Editing a nanobody against a Mucilaginibacter NTF2 fold protein

The target was an NTF2 fold domain-containing protein from Mucilaginibacter: MPANEVKAYVTAGLNGQKQYPRKYPVSPIKITDEKSFVKAAEAALFPVYGEKKIKAERPYTVGNADCYWLMTGHLWSDLGGVFYIMINAKTGQVIYLTHGK

The starting binder was a 126-residue nanobody: DVQLVESGGGLVQAGGSLRLSCAASGFTFPILQSYWGRQAPGKGREWVSGISFNSRVIAYASSVKGRFTISRDNAKNTLYLQMNNLKPEDTALYYCVKLVLEFNEDTGEYELVLYWGQGTQVTVSS

Structure prediction before any mutation:
């Protein structure tokens, strides 16, 4: 995956947090690879949106640039939305977390 | 200004092929996903095929799997749908959709926003 595409998503997220800071949790799960990131992301998403809802948005799309990891669900229709999450793996800090509609 | 322009539709005999294009411009935020939808006369909208921003997730509706291929050229900001072995039941208005994560400066919230093209007509004669 081209690093500059992922960096564009990272830049957008960091700019949003700079302009409108939000309190997001710090992941207790150490992120060292894609598998551990998916585990950390699900752990952050499930309490907020529900496990069944998040799993219904599989297959997930994962991106990584430097210490930043991002994940989004798959949109199966024009009804409802998908989740989006970004985590700084160096600190465990969730940078932003949202779900459409 | 955001623009999605579909092209490549037309009239084709059953068994034939068409290639649809969706040219995108004016997006200031990254596109998370793109998909093709279709709507036949008197029917609801049907999701046809989608592709993630990194092309690692590609999916097809069961009705088109094996016959249709989604692809894209990020340098040209263009999404494609190659349609082979077309059937009369594939007759529909085909439209591209893009899912964008946008920051709303008025609310301070990220929003997942859908952008739609006008569509291109595909008509498959028997």

The site on the target ran from a helix carrying Y9 and A12, across strands carrying T61, Y84 and Y96, to a loop spanning H74 to D78. All structures and effects on binding described here were computed, not measured. Residues are numbered sequentially, not by an antibody scheme, and each variant was built on and compared with the best design so far, the incumbent.

1. We begin with Y35L, G108K and L114A. The binder's Y35 (CDR1) and L114 (CDR3) both touched target L75 and D78, while G108 (CDR3) grazed target Y20 and R22. So here's the deal: this variant was predicted to bind worse. K108 gained contact with Y20 and R22, but L35 lost the hydrogen bond to D78's backbone and A114 had no steady partner. Loosening the hold on that loop probably outweighed the gain.

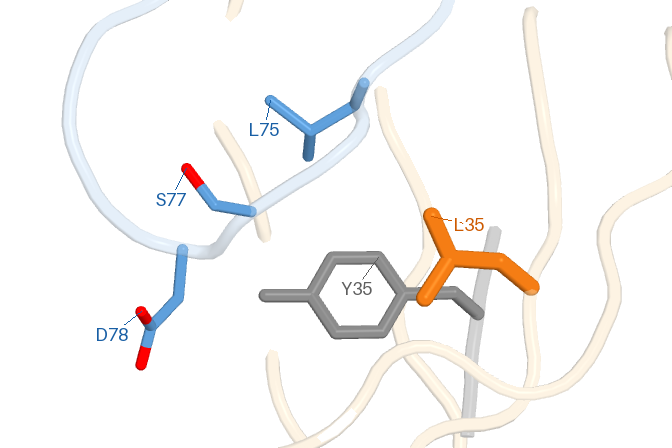
Y35L is shown near target L75, S77 and D78, with the old side chain gray, the new one orange and target residues blue. Each close-up shows one of several predicted models, with close polar atoms joined by dashes; only those that persist from model to model count as bonds in the text.

2. Next came P30F, F53W and Y110F. The binder's P30 (CDR1) rested on target Y9, F53 (CDR2) on M1, Y9, T61 and L70, and Y110 (CDR3) hydrogen-bonded to the backbone of target A12 and G13. Per the calculation, the trio appeared to boost binding greatly, and it became the incumbent. F30 spread over target M1, P2, E5 and Y9, W53 met M1 and P2, and F110 gained Y9, Y84 and M86. Burying more nonpolar surface plausibly helped, though no single edit can be credited.

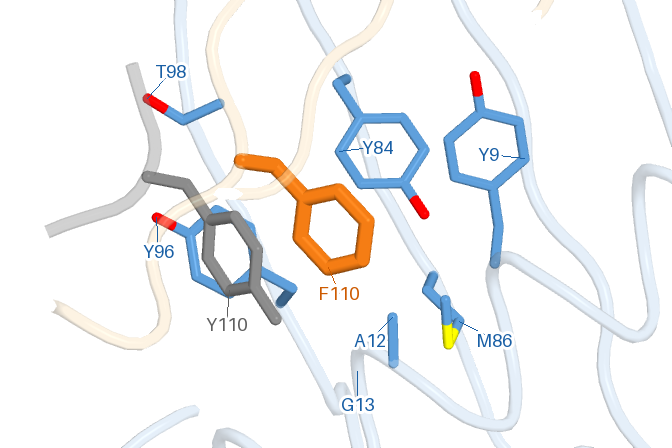
Y110F is shown among target Y9, A12, G13, Y84, M86 and Y96.

3. L112T changed a CDR3 leucine that lay against target V82 and F83. For this edit, predicted binding was far lower. Threonine touched only target G100, and neighboring CDR3 backbone hydrogen bonds disappeared. A short, polar side chain was probably a poor cover for this hydrophobic stretch of the target.

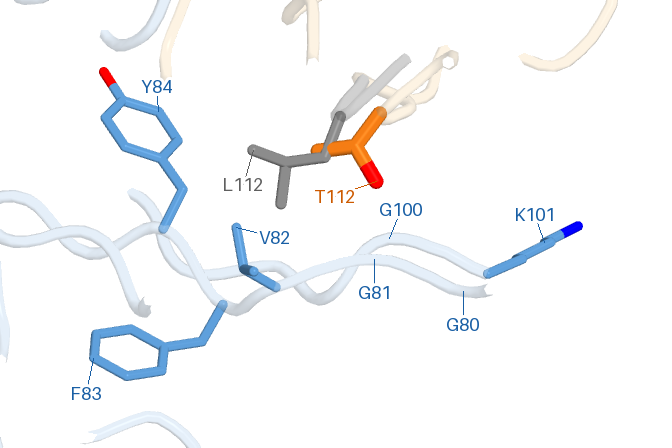
L112T is shown near target V82, F83, Y84 and G100.

4. V57G removed a CDR2 side chain that touched target P59 and H74. Our model estimated that this diminished binding. Glycine only brushed P59, so the likely cost was lost packing, perhaps along with a more flexible loop.

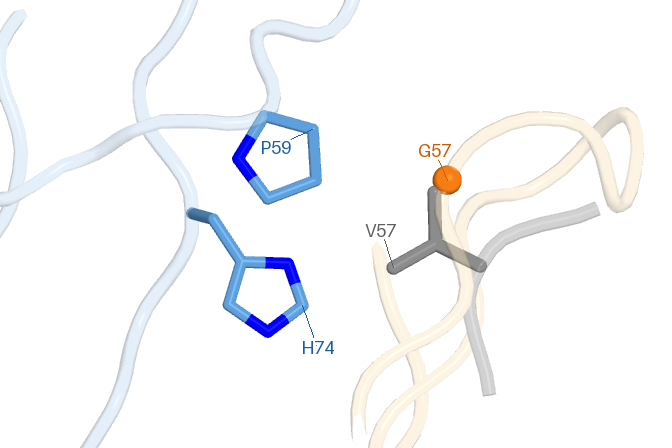
V57G is shown beside target P59 and H74.

5. F30Y and Q33T both fell in CDR1, where F30 covered target M1, P2, E5 and Y9, and Q33 hydrogen-bonded to target H74 and L75. The pair was predicted to weaken binding sharply. Y30 kept the phenylalanine's contacts, whereas T33 lost the hydrogen bonds. Threonine's shorter reach is the natural suspect, although the added hydroxyl at position 30 cannot be cleared.

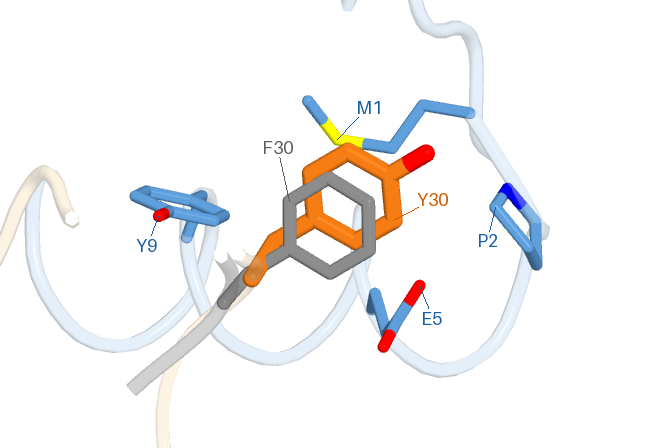
F30Y is shown against target M1, P2, E5 and Y9.

6. L101I and F103L altered CDR3, where L101 sat against target Y9 and Y84 and F103 against target A12. Here the prediction was a variant that bound worse. Both new residues kept the same partners, so their contacts do not explain it. Elsewhere, binder F30 lost its backbone hydrogen bond to target Y9, hinting at a subtle change in fit.

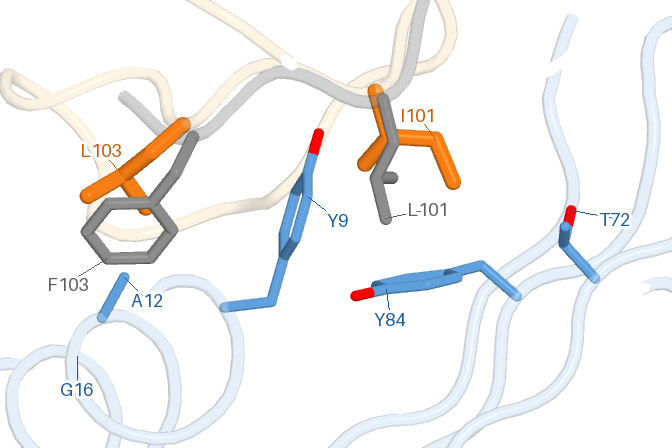
L101I and F103L are shown near target Y9, A12 and Y84.

7. I31T replaced a CDR1 isoleucine that had no steady contact with the incumbent's target site. In the calculation, it appeared to boost binding, and it was carried forward. Threonine made no steady contact either, but binder Y35 gained a hydrogen bond to target D78, and binder S52 and V57 met target H74 and W76. Any benefit was presumably indirect, perhaps through the shape of the loop.

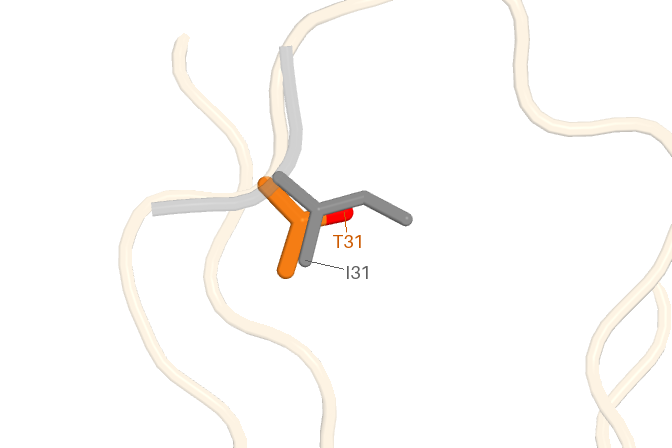
I31T is shown, with no target residue close enough to be drawn.

8. L32R put a positive charge in place of a CDR1 leucine that leaned on target T72. For this edit, predicted binding was far lower. The complex could not be modelled with confidence, so there are no new contacts to describe. Plausibly, a long, charged side chain could not be accommodated in the leucine's place.

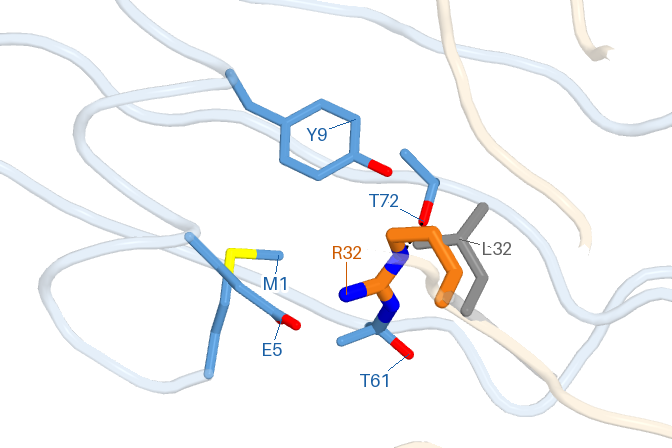
L32R is shown near target M1, E5, Y9, T61 and T72.

9. E109R reversed the charge of a CDR3 glutamate in faint contact with target R22 and Y96. Our model estimated that it diminished binding. The new arginine sat close to R22, suggesting that repulsion had replaced a loose attraction between opposite charges.

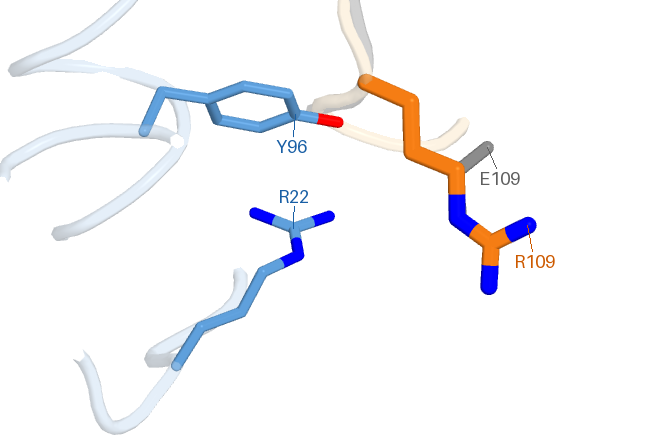
E109R is shown beside target R22 and Y96.

10. F103V and F110L exchanged CDR3 rings for aliphatic side chains. F103 had touched target A12, and F110 target Y9, A12, G13, Y84 and Y96. Together the edits were predicted to strengthen binding, giving a new incumbent. V103 kept A12, and L110 kept the tyrosines. Binder L32 also reached target Y84, and binder Q33 regained a hydrogen bond to the backbone of target G73. Less bulk may have let CDR1 settle in, but the two edits' shares are unknown.

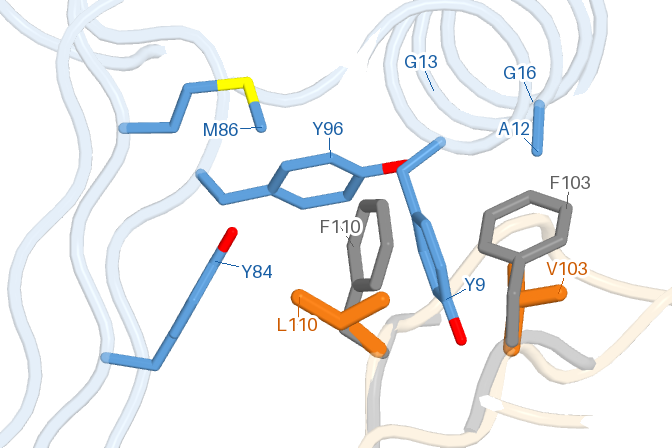
F110L and F103V are shown among target Y9, A12, Y84 and Y96.

11. F29W and W53T enlarged a CDR1 residue that skimmed target Y9 and shrank the CDR2 tryptophan, which by now lay across target M1, T61, V62 and L70. The upshot was a variant predicted to bind far worse. W29 settled against Y9, but T53 found no steady partner. Uncovering the tryptophan's broad patch was probably the larger effect.

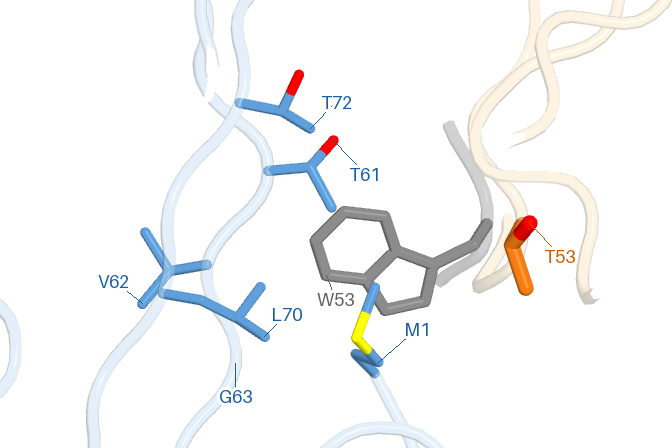
W53T is shown near target M1, T61, V62 and L70.

12. L101V shortened the CDR3 leucine that touched target Y9 and Y84 and hydrogen-bonded to Y9 through its backbone. According to the model, it appeared to compromise binding severely. Valine kept those contacts, which leaves the size of the drop unexplained, though binder W53 slipped off target V62 and L70. Both valine and the earlier isoleucine branch next to the backbone, a shape that may fit poorly here.

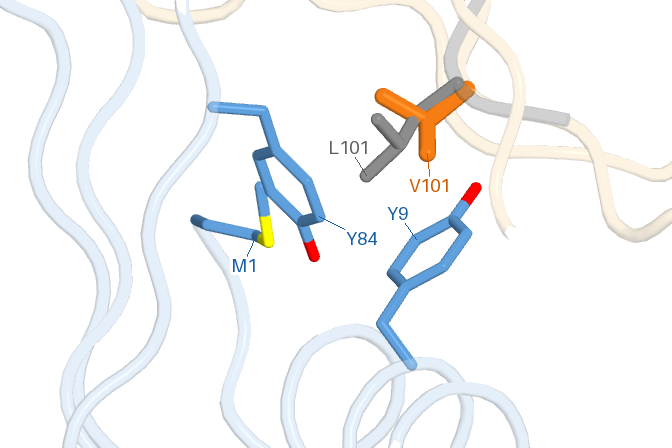
L101V is shown near target M1, Y9 and Y84.

13. L101R and L110E placed charges at two CDR3 leucines, both touching target Y9 and Y84, with L110 also on Y96. For this pair, computed binding was far lower, and no reliable arrangement of the complex emerged. Stripping water from charged groups is costly, which probably made one or both unsuited to this aromatic surface.

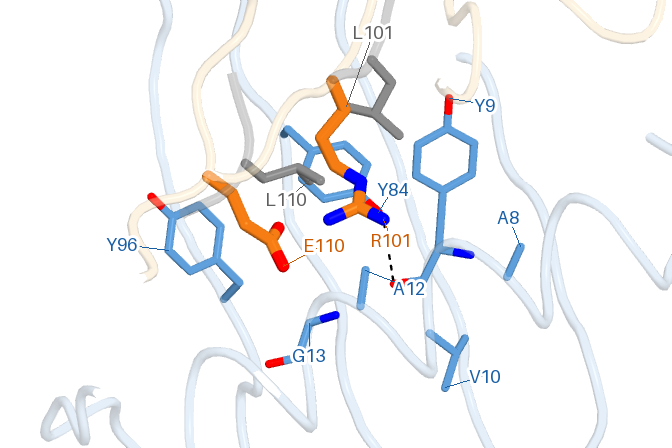
L110E and L101R are shown near target Y9, A12, Y84 and Y96.

14. W53M, E109W and L112W came together. The binder's W53 had covered target M1, T61, V62 and L70, E109 had grazed target R22, and L112 had touched target V82 and Y84. Our model estimated that the combination greatly diminished binding. M53 kept only M1, while W109 spread over target G16, Y20, R22 and Y96, and W112 added T72, F83 and G100. The binder shifted, suggesting that the new rings gained contacts at the expense of overall fit.

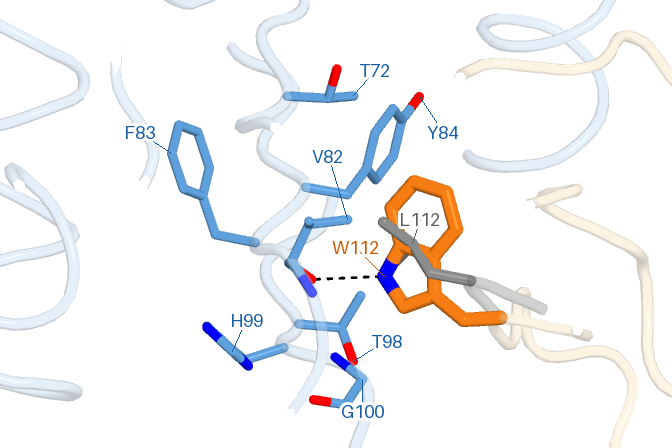
L112W is shown among target T72, V82, F83, Y84 and G100.

15. E109Y put a ring in place of the CDR3 glutamate at the edge of target R22. It was predicted to weaken binding sharply. Tyrosine lay against target Y20, R22 and Y96, but binder T107 lost its backbone hydrogen bond to R22, and binder L32 and L112 left target Y84. Since arginine had cost less, charge alone seems an incomplete explanation; the ring may also have displaced CDR3.

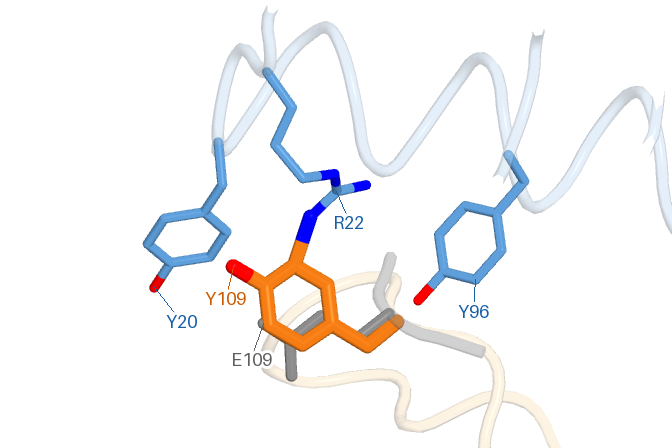
E109Y is shown against target Y20, R22 and Y96.

16. F30P and W53F restored two starting residues. The binder's F30 had covered target M1, P2, E5 and Y9, and W53 target M1, T61, V62 and L70. The verdict was a variant predicted to bind far worse. P30 reached only target A8 and Y9, and F53 merely brushed M1 and E5. The larger rings apparently mattered, at least as a pair, for covering the target's N-terminal region.

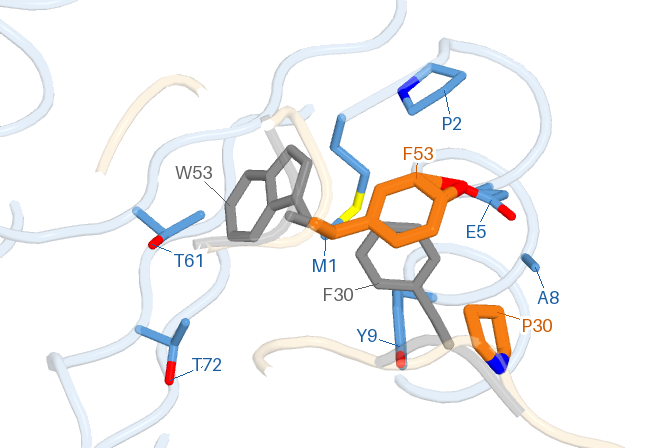
W53F and F30P are shown near target M1, P2, E5, A8, Y9 and T61.

17. A59P changed a CDR2 alanine resting on target W76. Per the calculation, it appeared to compromise binding badly. The proline still touched W76, but binder Q33 lost its hydrogen bond to target G73 and its packing on L75. Proline restricts the backbone and lacks an amide hydrogen, so it may have distorted the nanobody locally.

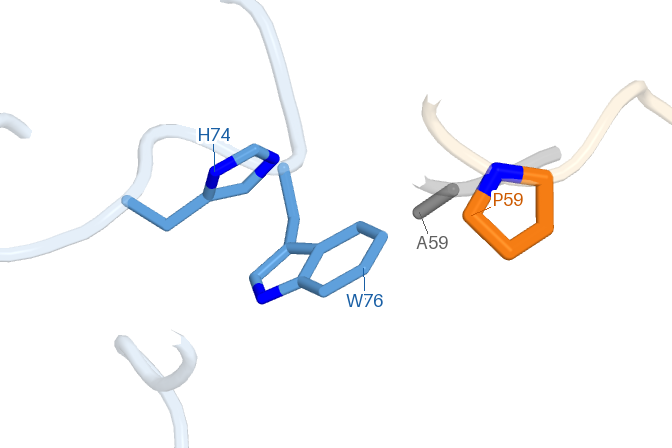
A59P is shown beside target H74 and W76.

The best design overall was variant 10, carrying P30F, I31T, F53W, F103V and Y110L. It had a confidently modelled interface and was predicted to bind far better than the start: DVQLVESGGGLVQAGGSLRLSCAASGFTFFTLQSYWGRQAPGKGREWVSGISWNSRVIAYASSVKGRFTISRDNAKNTLYLQMNNLKPEDTALYYCVKLVLEVNEDTGELELVLYWGQGTQVTVSS

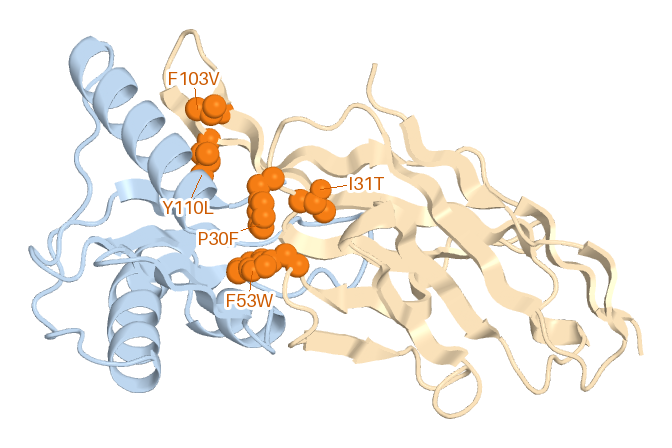
The final complex is shown with the target pale blue, the binder pale orange and side chains that differ from the start as orange spheres.

So what did this target want? The predictions favored large aromatics over its N-terminal region and adjoining strands, with F30 and W53 supplying them. Against target Y9, V82, Y84 and Y96, they favored binder leucines at 32, 101, 110 and 112, where nearly the right shape could still be costly, as valine at 101 showed. They also favored keeping binder V57 and A59 near target P59 and W76, and threonine at the noncontacting position 31. The target's 73 to 78 loop was held by hydrogen bonds from binder Q33 and W47, a salt bridge from R45, and packing from Y35 and L114.

The predictions argued against charges among the leucines, smaller residues at 53, proline at 59, and swapping the binder's E109 for a basic or aromatic residue. Some of these preferences rest on combined edits, but the recurring lesson was that added contacts did not raise predicted binding when the surrounding fit suffered.